# Changing a nanobody's interface with an SH3 domain-containing protein

The target was an SH3 domain-containing protein from Rhodobacterales, possibly just one domain of it. Its binding site combined tryptophan-rich strands with acidic loops.

Target sequence: MGSHQVVADWDAAYDDPILLKEGEEFWLTGKTDNWDGYVWVWAKNQAGQEGWIPDNLANSIGSKTYATTDFSALELTCRQGEELHGRAETHGWVLCKNAVGLEGWVPAKNLKRIPNP

Starting nanobody (VHH) sequence: EVQLLESGGGEVQPGGSLRLSCAASGFTVSDYAMSWYRQAPGKQREWVSTISIRGRTYYAESVKGRFTISRDNAKNTLYLQMSSLRAEDTAVYYCAKGSGMSSYGGGGSTSWGQGTLVTVKP

Residues are numbered sequentially along each chain, without an antibody scheme. Initially, the binder's CDR1 loop met target Lys31, Asp33 and Trp52, CDR2 lay against target Ala13, Asp15, Asp16 and Trp42, and CDR3 reached target Trp35, Trp40, Trp93 and Trp105.

All structures and outcomes here were computed, and none was measured in a laboratory. Each variant was made from and compared with the baseline, the best design up to that point.

Variant 1. R56K/S102L changed binder Arg56 in CDR2, which grazed target Tyr14 and Asp15, and Ser102 in CDR3, whose backbone hydrogen-bonded to target Glu75. The predicted verdict was neutral for binding, and the baseline stayed. Lysine remained peripheral, while leucine kept the backbone bond and added packing against target Pro17 and Ala73, apparently to little effect.

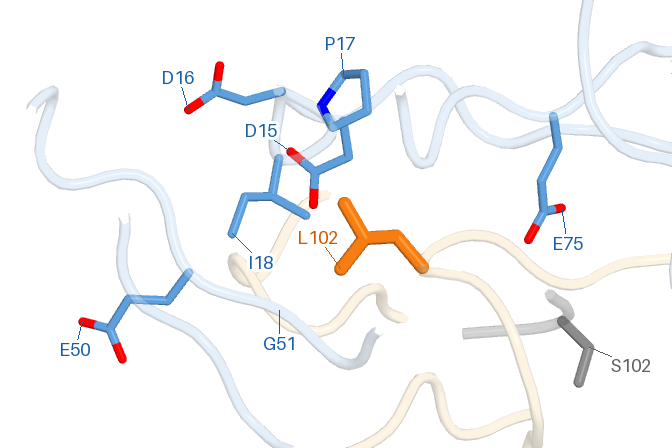
S102L near target Pro17 and Glu75, with the old binder laid onto the new pose (old side chain gray, new orange, target residues blue). The close-ups each come from a single predicted structure, whose polar contacts are dashed; some don't hold up in repeat predictions, and the text doesn't count them.

Variant 2. Y32I/M101R replaced binder Tyr32 in CDR1, which rested on target Asp33 and Trp52, and Met101 in CDR3, nestled among target Trp40, Phe71, Trp93 and Trp105. Predicted binding strength seemed far lower than the baseline's. No reliable pose emerged, but burying a charge in that aromatic pocket was a plausible cause.

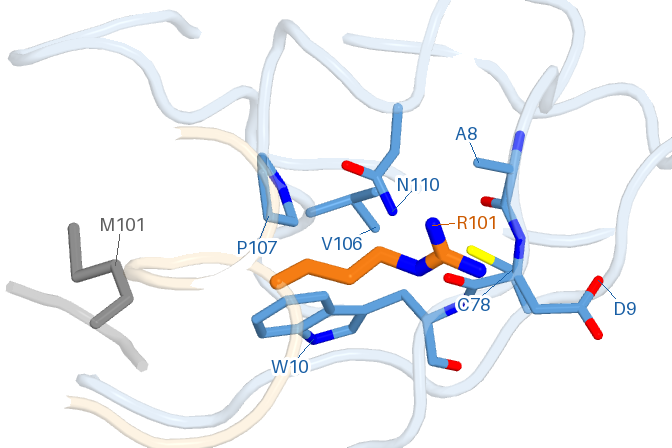
M101R laid onto the earlier design's pose, near target Trp10, Cys78 and Pro107.

Variant 3. Y32M/G105R altered binder Tyr32, against target Asp33 and Trp52, and Gly105 in CDR3, which skimmed target Asp11 through Ala13. The substitutions were neutral for predicted affinity and were dropped. Methionine preserved the packing, and arginine formed a salt bridge with target Asp11. Lost packing by binder Ser52 and Tyr104 may have offset that gain.

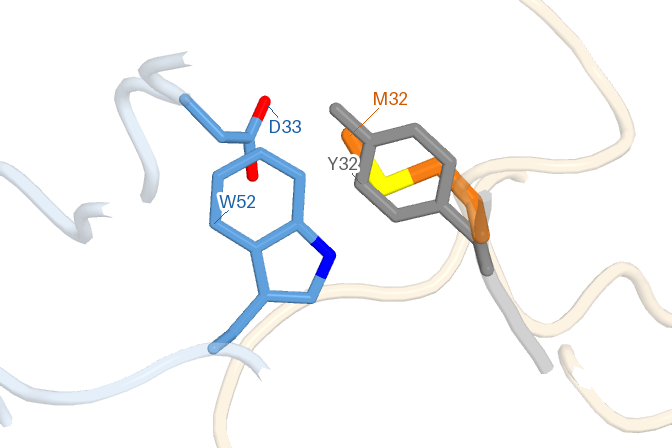
Y32M beside target Asp33 and Trp52.

Variant 4. G100M/S103V enlarged two CDR3 residues: Gly100, lightly touching target Trp40 and Trp52, and Ser103, lightly touching target Trp52 and Glu75. The variant was modelled as a compromised binder. Its placement was uncertain, so contacts could not explain the loss.

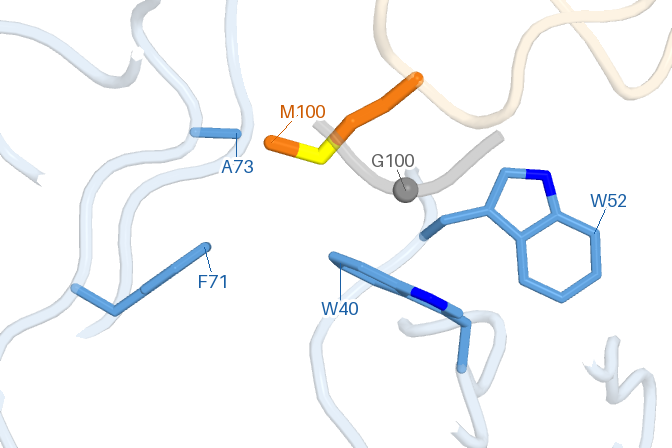
G100M laid onto the earlier design's pose, near target Trp40, Trp52 and Phe71.

Variant 5. S52T/Y104R changed Ser52 in CDR2, hydrogen-bonded to target Asp15, and Tyr104 in CDR3, lying against target Ala13 and Asp15. For predicted binding, the pair was beneficial and entered the baseline. Threonine kept serine's contacts, while arginine lay against target Trp10 and Asp11 and bonded to the latter's backbone. Binder Ile53 and Arg56 also gained hydrogen bonds to this loop. Arginine plausibly suited its acidity, and branched threonine may have steadied CDR2, but neither was tested alone.

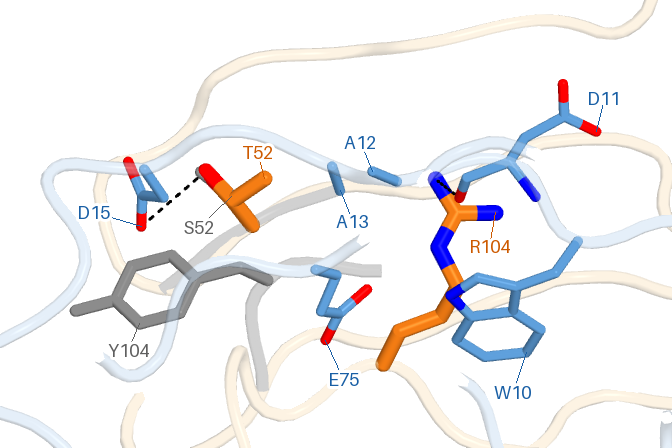
Y104R and S52T near target Trp10, Asp11 and Asp15, with the old binder laid onto the new pose.

Variant 6. R56K/G100D replaced binder Arg56, now bonded to the target's Tyr14 backbone and salt-bridged to its Asp15, and binder Gly100, which grazed target Trp40, Trp52 and Trp93. The prediction marked it as probably a far worse binder. Lysine kept the hydrogen bond but lost the bridge, and aspartate found no stable partner. A carboxylate beside tryptophans may have shed water without compensation.

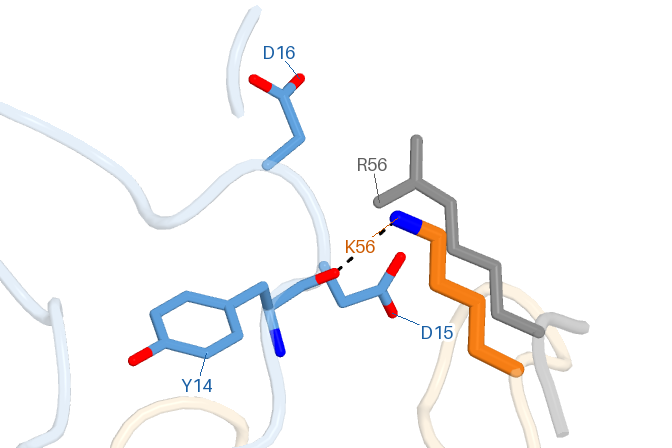
R56K beside target Tyr14, Asp15 and Asp16.

Variant 7. G106I/S109T changed CDR3 residues Gly106 and Ser109, which respectively brushed and leaned on target Trp35. The computed verdict was neutral for binding, so neither was kept. Isoleucine reached target Trp10, and threonine engaged target Trp35 and Asp36, while binder Trp47 lost contact with target Asp11. The additions apparently brought no net benefit.

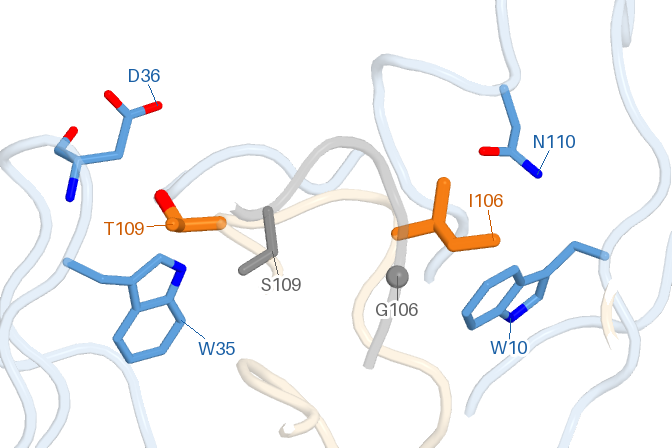
S109T and G106I near target Trp10, Trp35 and Asp36.

Variant 8. D31K/R56N replaced Asp31 in CDR1, salt-bridged to target Lys31, and binder Arg56, salt-bridged to target Asp15. Modelled binding strength seemed far below the baseline's. There was no dependable pose. Both charge pairs were presumably lost, and the new lysine may have repelled target Lys31.

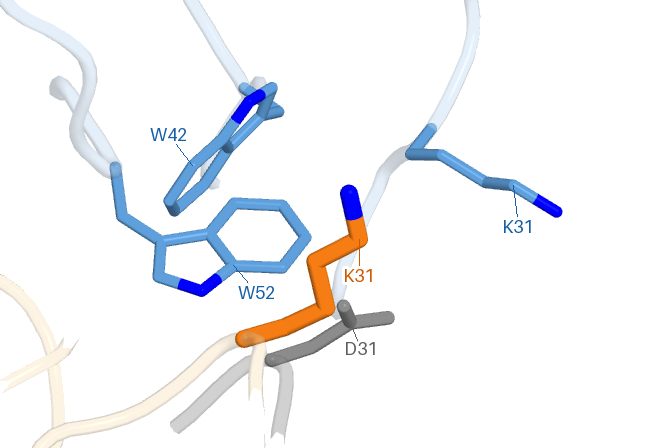
D31K near target Lys31, Trp42 and Trp52.

Variant 9. S99I/S102N changed CDR3 residues Ser99, resting on target Trp35, and Ser102, bonded through its backbone to target Glu75. The substitutions left predicted affinity about level and were set aside. Isoleucine spread across target Asp33, Trp35, Trp40 and Trp52, but binder Asn102 and Arg56 lost hydrogen bonding, perhaps cancelling the extra packing.

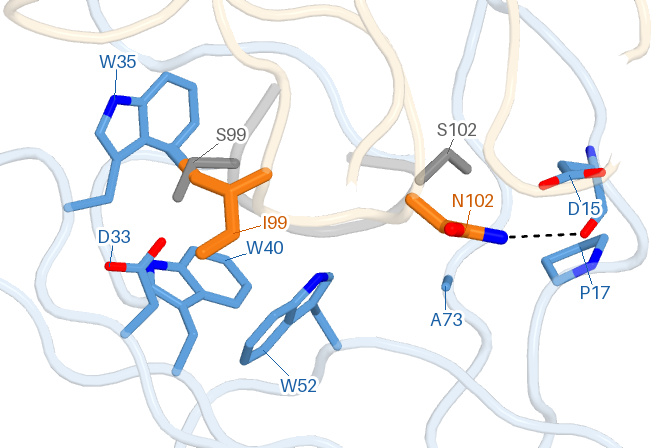
S99I and S102N near target Pro17, Trp35, Trp40 and Trp52.

Variant 10. M101S/G106W shrank binder Met101 in the aromatic pocket and enlarged binder Gly106, which skimmed target Trp35. The variant behaved in the prediction as a weaker binder. Serine scarcely reached the pocket walls, while tryptophan met target residues including Trp10, Trp93 and Pro107. New packing elsewhere apparently could not repay an emptied pocket.

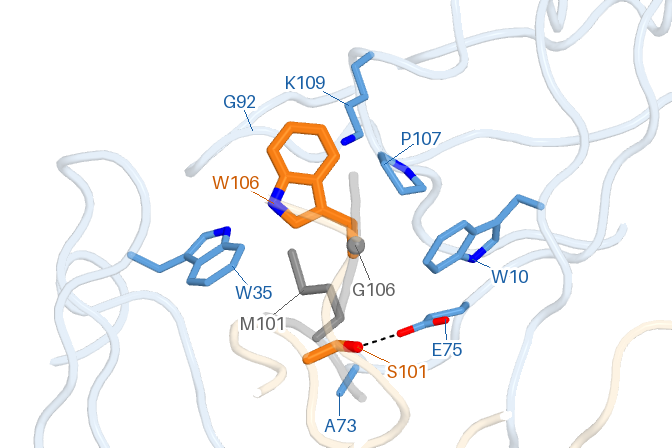
M101S and G106W near target Trp10, Ala73, Glu75 and Pro107.

Variant 11. Y32F/S99G changed binder Tyr32, which lay against target Trp52 and Asp33 and hydrogen-bonded to the latter, and binder Ser99, on target Trp35. The pair was predicted to benefit binding and joined the baseline. Phenylalanine kept the packing without the bond, and glycine only brushed target Trp35 and Trp93. These contacts did not explain the gain, though glycine may have eased the loop's conformation.

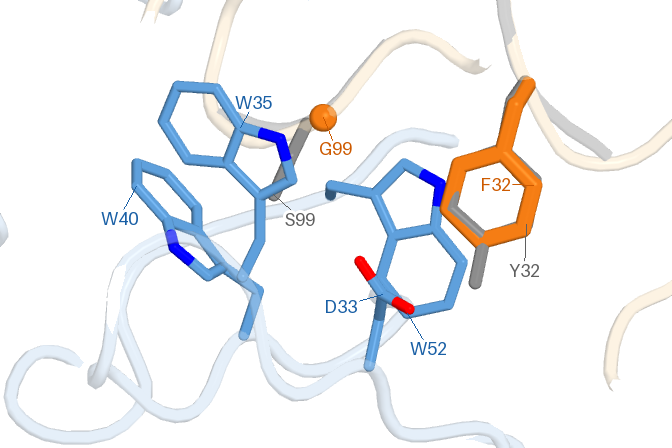
Y32F and S99G beside target Asp33, Trp35 and Trp52.

Variant 12. R54H/Y58F altered CDR2 residues Arg54, salt-bridged to target Asp15 and bonded to the target backbone there and at Glu50, and Tyr58, bonded to the target's Tyr14 backbone. By prediction, this was probably a worse binder. Histidine retained only packing against target Asp15, and phenylalanine against target Ala13. Neighbouring binder Ile53 and Arg56 also lost polar contacts, suggesting an interdependent network.

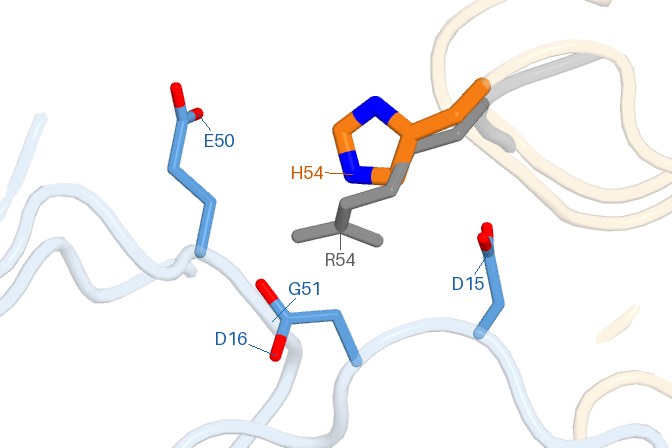
R54H near target Asp15, Asp16 and Glu50.

Variant 13. D31E/G107S lengthened binder Asp31, paired with target Lys31, and changed Gly107 in CDR3, which grazed target Trp10 and Trp35. The predicted effect on binding was neutral, and the baseline stood. Glutamate preserved the salt bridge, and serine touched target Trp10 and Pro107. Charge seemed to matter more than length at binder position 31.

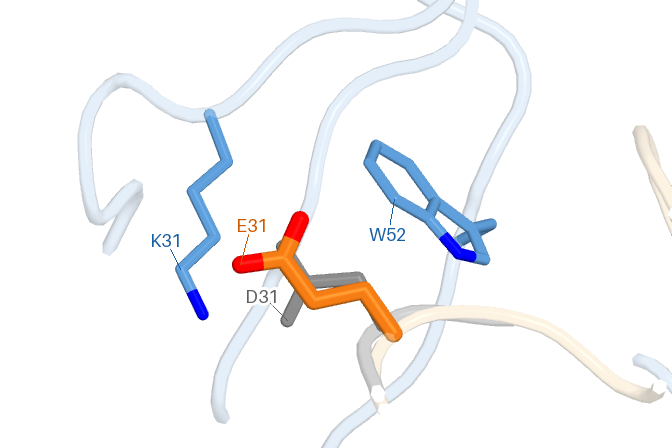
D31E beside target Lys31 and Trp52.

Variant 14. F32Y/T52S restored the starting residues at binder Phe32, against target Asp33 and Trp52, and binder Thr52, bonded to target Asp15. Computed binding strength seemed far lower than the baseline's. Tyrosine regained its hydrogen bond and serine kept threonine's contacts, yet binder Arg54 lost a backbone bond to target Asp15, and binder Arg56 its bridge to target Asp16. Threonine may have organized CDR2, although the two reversions were not separated.

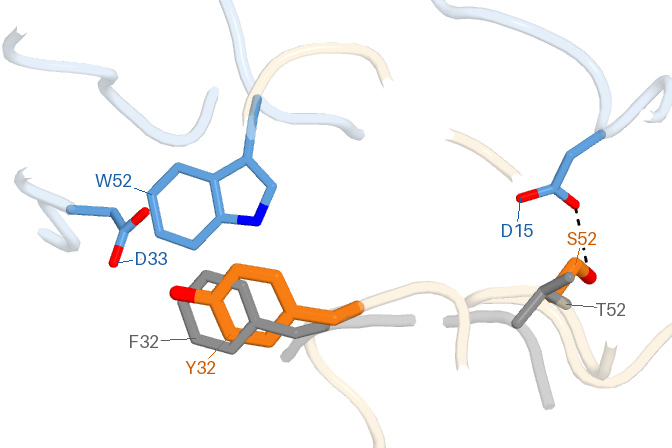
F32Y and T52S near target Asp15, Asp33 and Trp52.

Variant 15. D31E/I53N changed binder Asp31, paired with target Lys31, and Ile53 in CDR2, which leaned on target Trp42 and bonded through its backbone to target Asp15. The substitutions greatly reduced predicted affinity. Glutamate held its contacts, but asparagine hardly engaged either of isoleucine's partners, and adjacent CDR2 contacts loosened. Since D31E had been tolerated in variant 13, losing the hydrophobic isoleucine was the likelier cause.

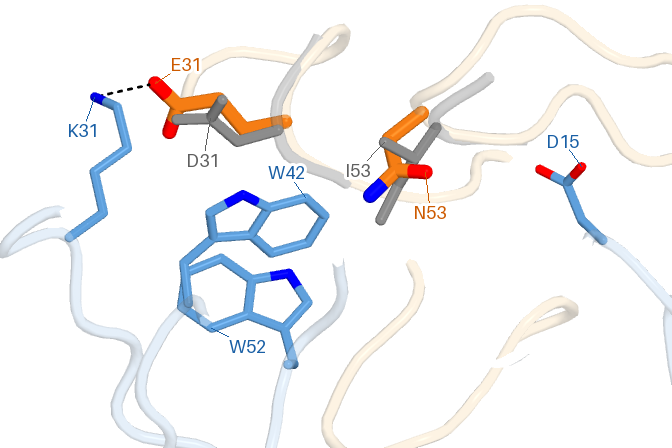
D31E and I53N near target Asp15, Lys31 and Trp42.

Variant 16. F32W/G100N enlarged binder Phe32, against target Asp33 and Trp52, and binder Gly100, at the edge of the target's tryptophan cluster. The variant was modelled as a severely compromised binder. Without a trustworthy pose, crowding by the larger ring and a poorly accommodated amide both remained guesses.

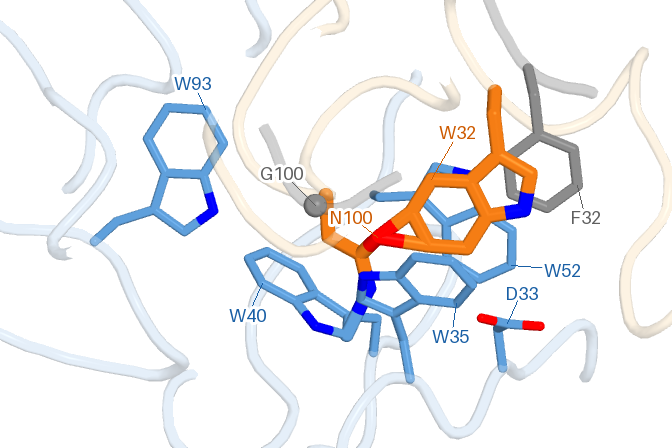
G100N and F32W near target Asp33, Trp40 and Trp52.

Variant 17. G100P/S102G changed binder Gly100, which brushed target Trp35, Trp40, Trp52 and Trp93, and binder Ser102, by now against target Trp10 and Trp93. For modelled binding, the pair was beneficial and was carried forward. Proline fitted against target Asp33, Trp35, Trp40 and Trp52, and glycine's backbone bonded to target Glu75, although binder Lys97 lost its bridge to target Asp33. Proline's compact ring may have suited the aromatic faces and stiffened the loop, with glycine allowing it to turn.

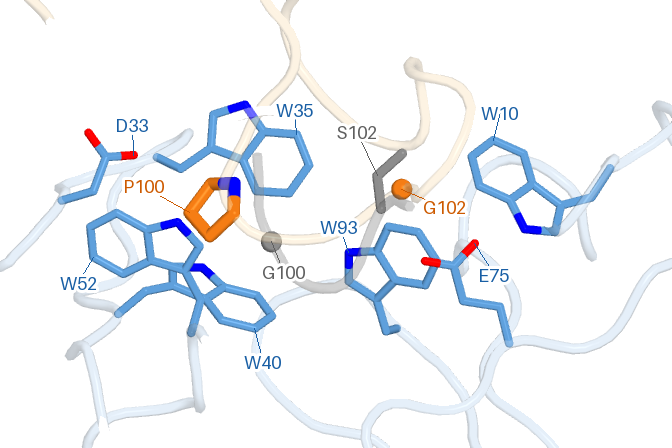
G100P and S102G near target Trp35, Trp40, Trp52 and Glu75.

Variant 18. P100V/S109V replaced binder Pro100, seated among those tryptophans, and binder Ser109, hydrogen-bonded to target Trp35 and Asp36. The prediction indicated a probably much poorer binder. Binder Val100 only grazed target Trp52, binder Val109 made none of serine's bonds, and binder Ser103 lost contacts too. Hydrophobicity apparently could not replace proline's geometry, serine's hydroxyl, or both.

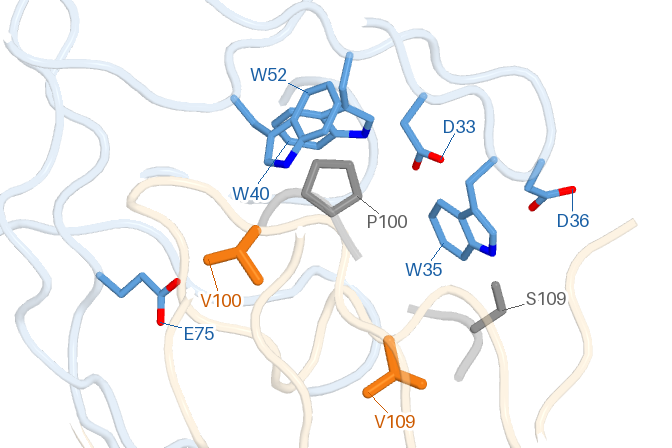
P100V and S109V near target Trp35, Asp36 and Trp52.

Variant 19. R54S/Y58N shortened binder Arg54, bonded to target Asp15 and Glu50, and binder Tyr58, which engaged target Ala13 and Tyr14. The predicted verdict was strongly destabilizing for binding. The pose moved, both new residues made only glancing contact, and binder Ile53 and Arg56 again lost polar contacts. The shorter side chains probably could not reach far enough to sustain the network.

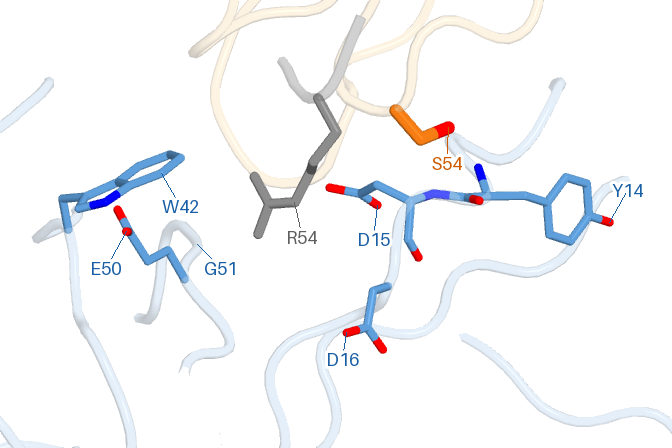
R54S near target Asp15, Asp16 and Glu50.

The best design overall was variant 17, carrying Y32F/S52T/S99G/G100P/S102G/Y104R. It was predicted to bind far better than the starting design, and its interface was modelled with confidence.

Final sequence: EVQLLESGGGEVQPGGSLRLSCAASGFTVSDFAMSWYRQAPGKQREWVSTITIRGRTYYAESVKGRFTISRDNAKNTLYLQMSSLRAEDTAVYYCAKGGPMGSRGGGGSTSWGQGTLVTVKP

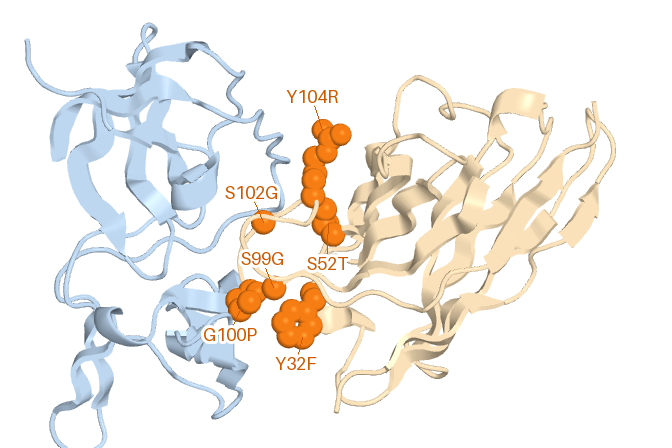
The final complex, with the target pale blue, the binder pale orange and side chains differing from the start as orange spheres.

At the target's tryptophan cluster, the predictions favored compact Pro100 and long, nonpolar Met101 in CDR3, flanked by glycines. Around them, binder Ser103 and Ser109 offered small hydrogen-bonding side chains to target Glu75 and Asp36, and binder Arg104 lay along target Asp11 through Ala13. In CDR1, they favored an acid at position 31 facing target Lys31, and Phe32 against target Trp52. In CDR2, they favored hydrophobic Ile53 against target Trp42, with Thr52, Arg54, Arg56 and Tyr58 supplying hydrogen bonds and positive charge to the target's Tyr14 through Asp16.

Because changes came in pairs, the lessons for single positions remained inferences. The predictions disfavored binders with a charged or tiny residue at 101, with Met, Asp, Asn or Val at 100, with reversed charge at 31, or with a thinned CDR2 network. Extra packing at the rim did little for predicted binding.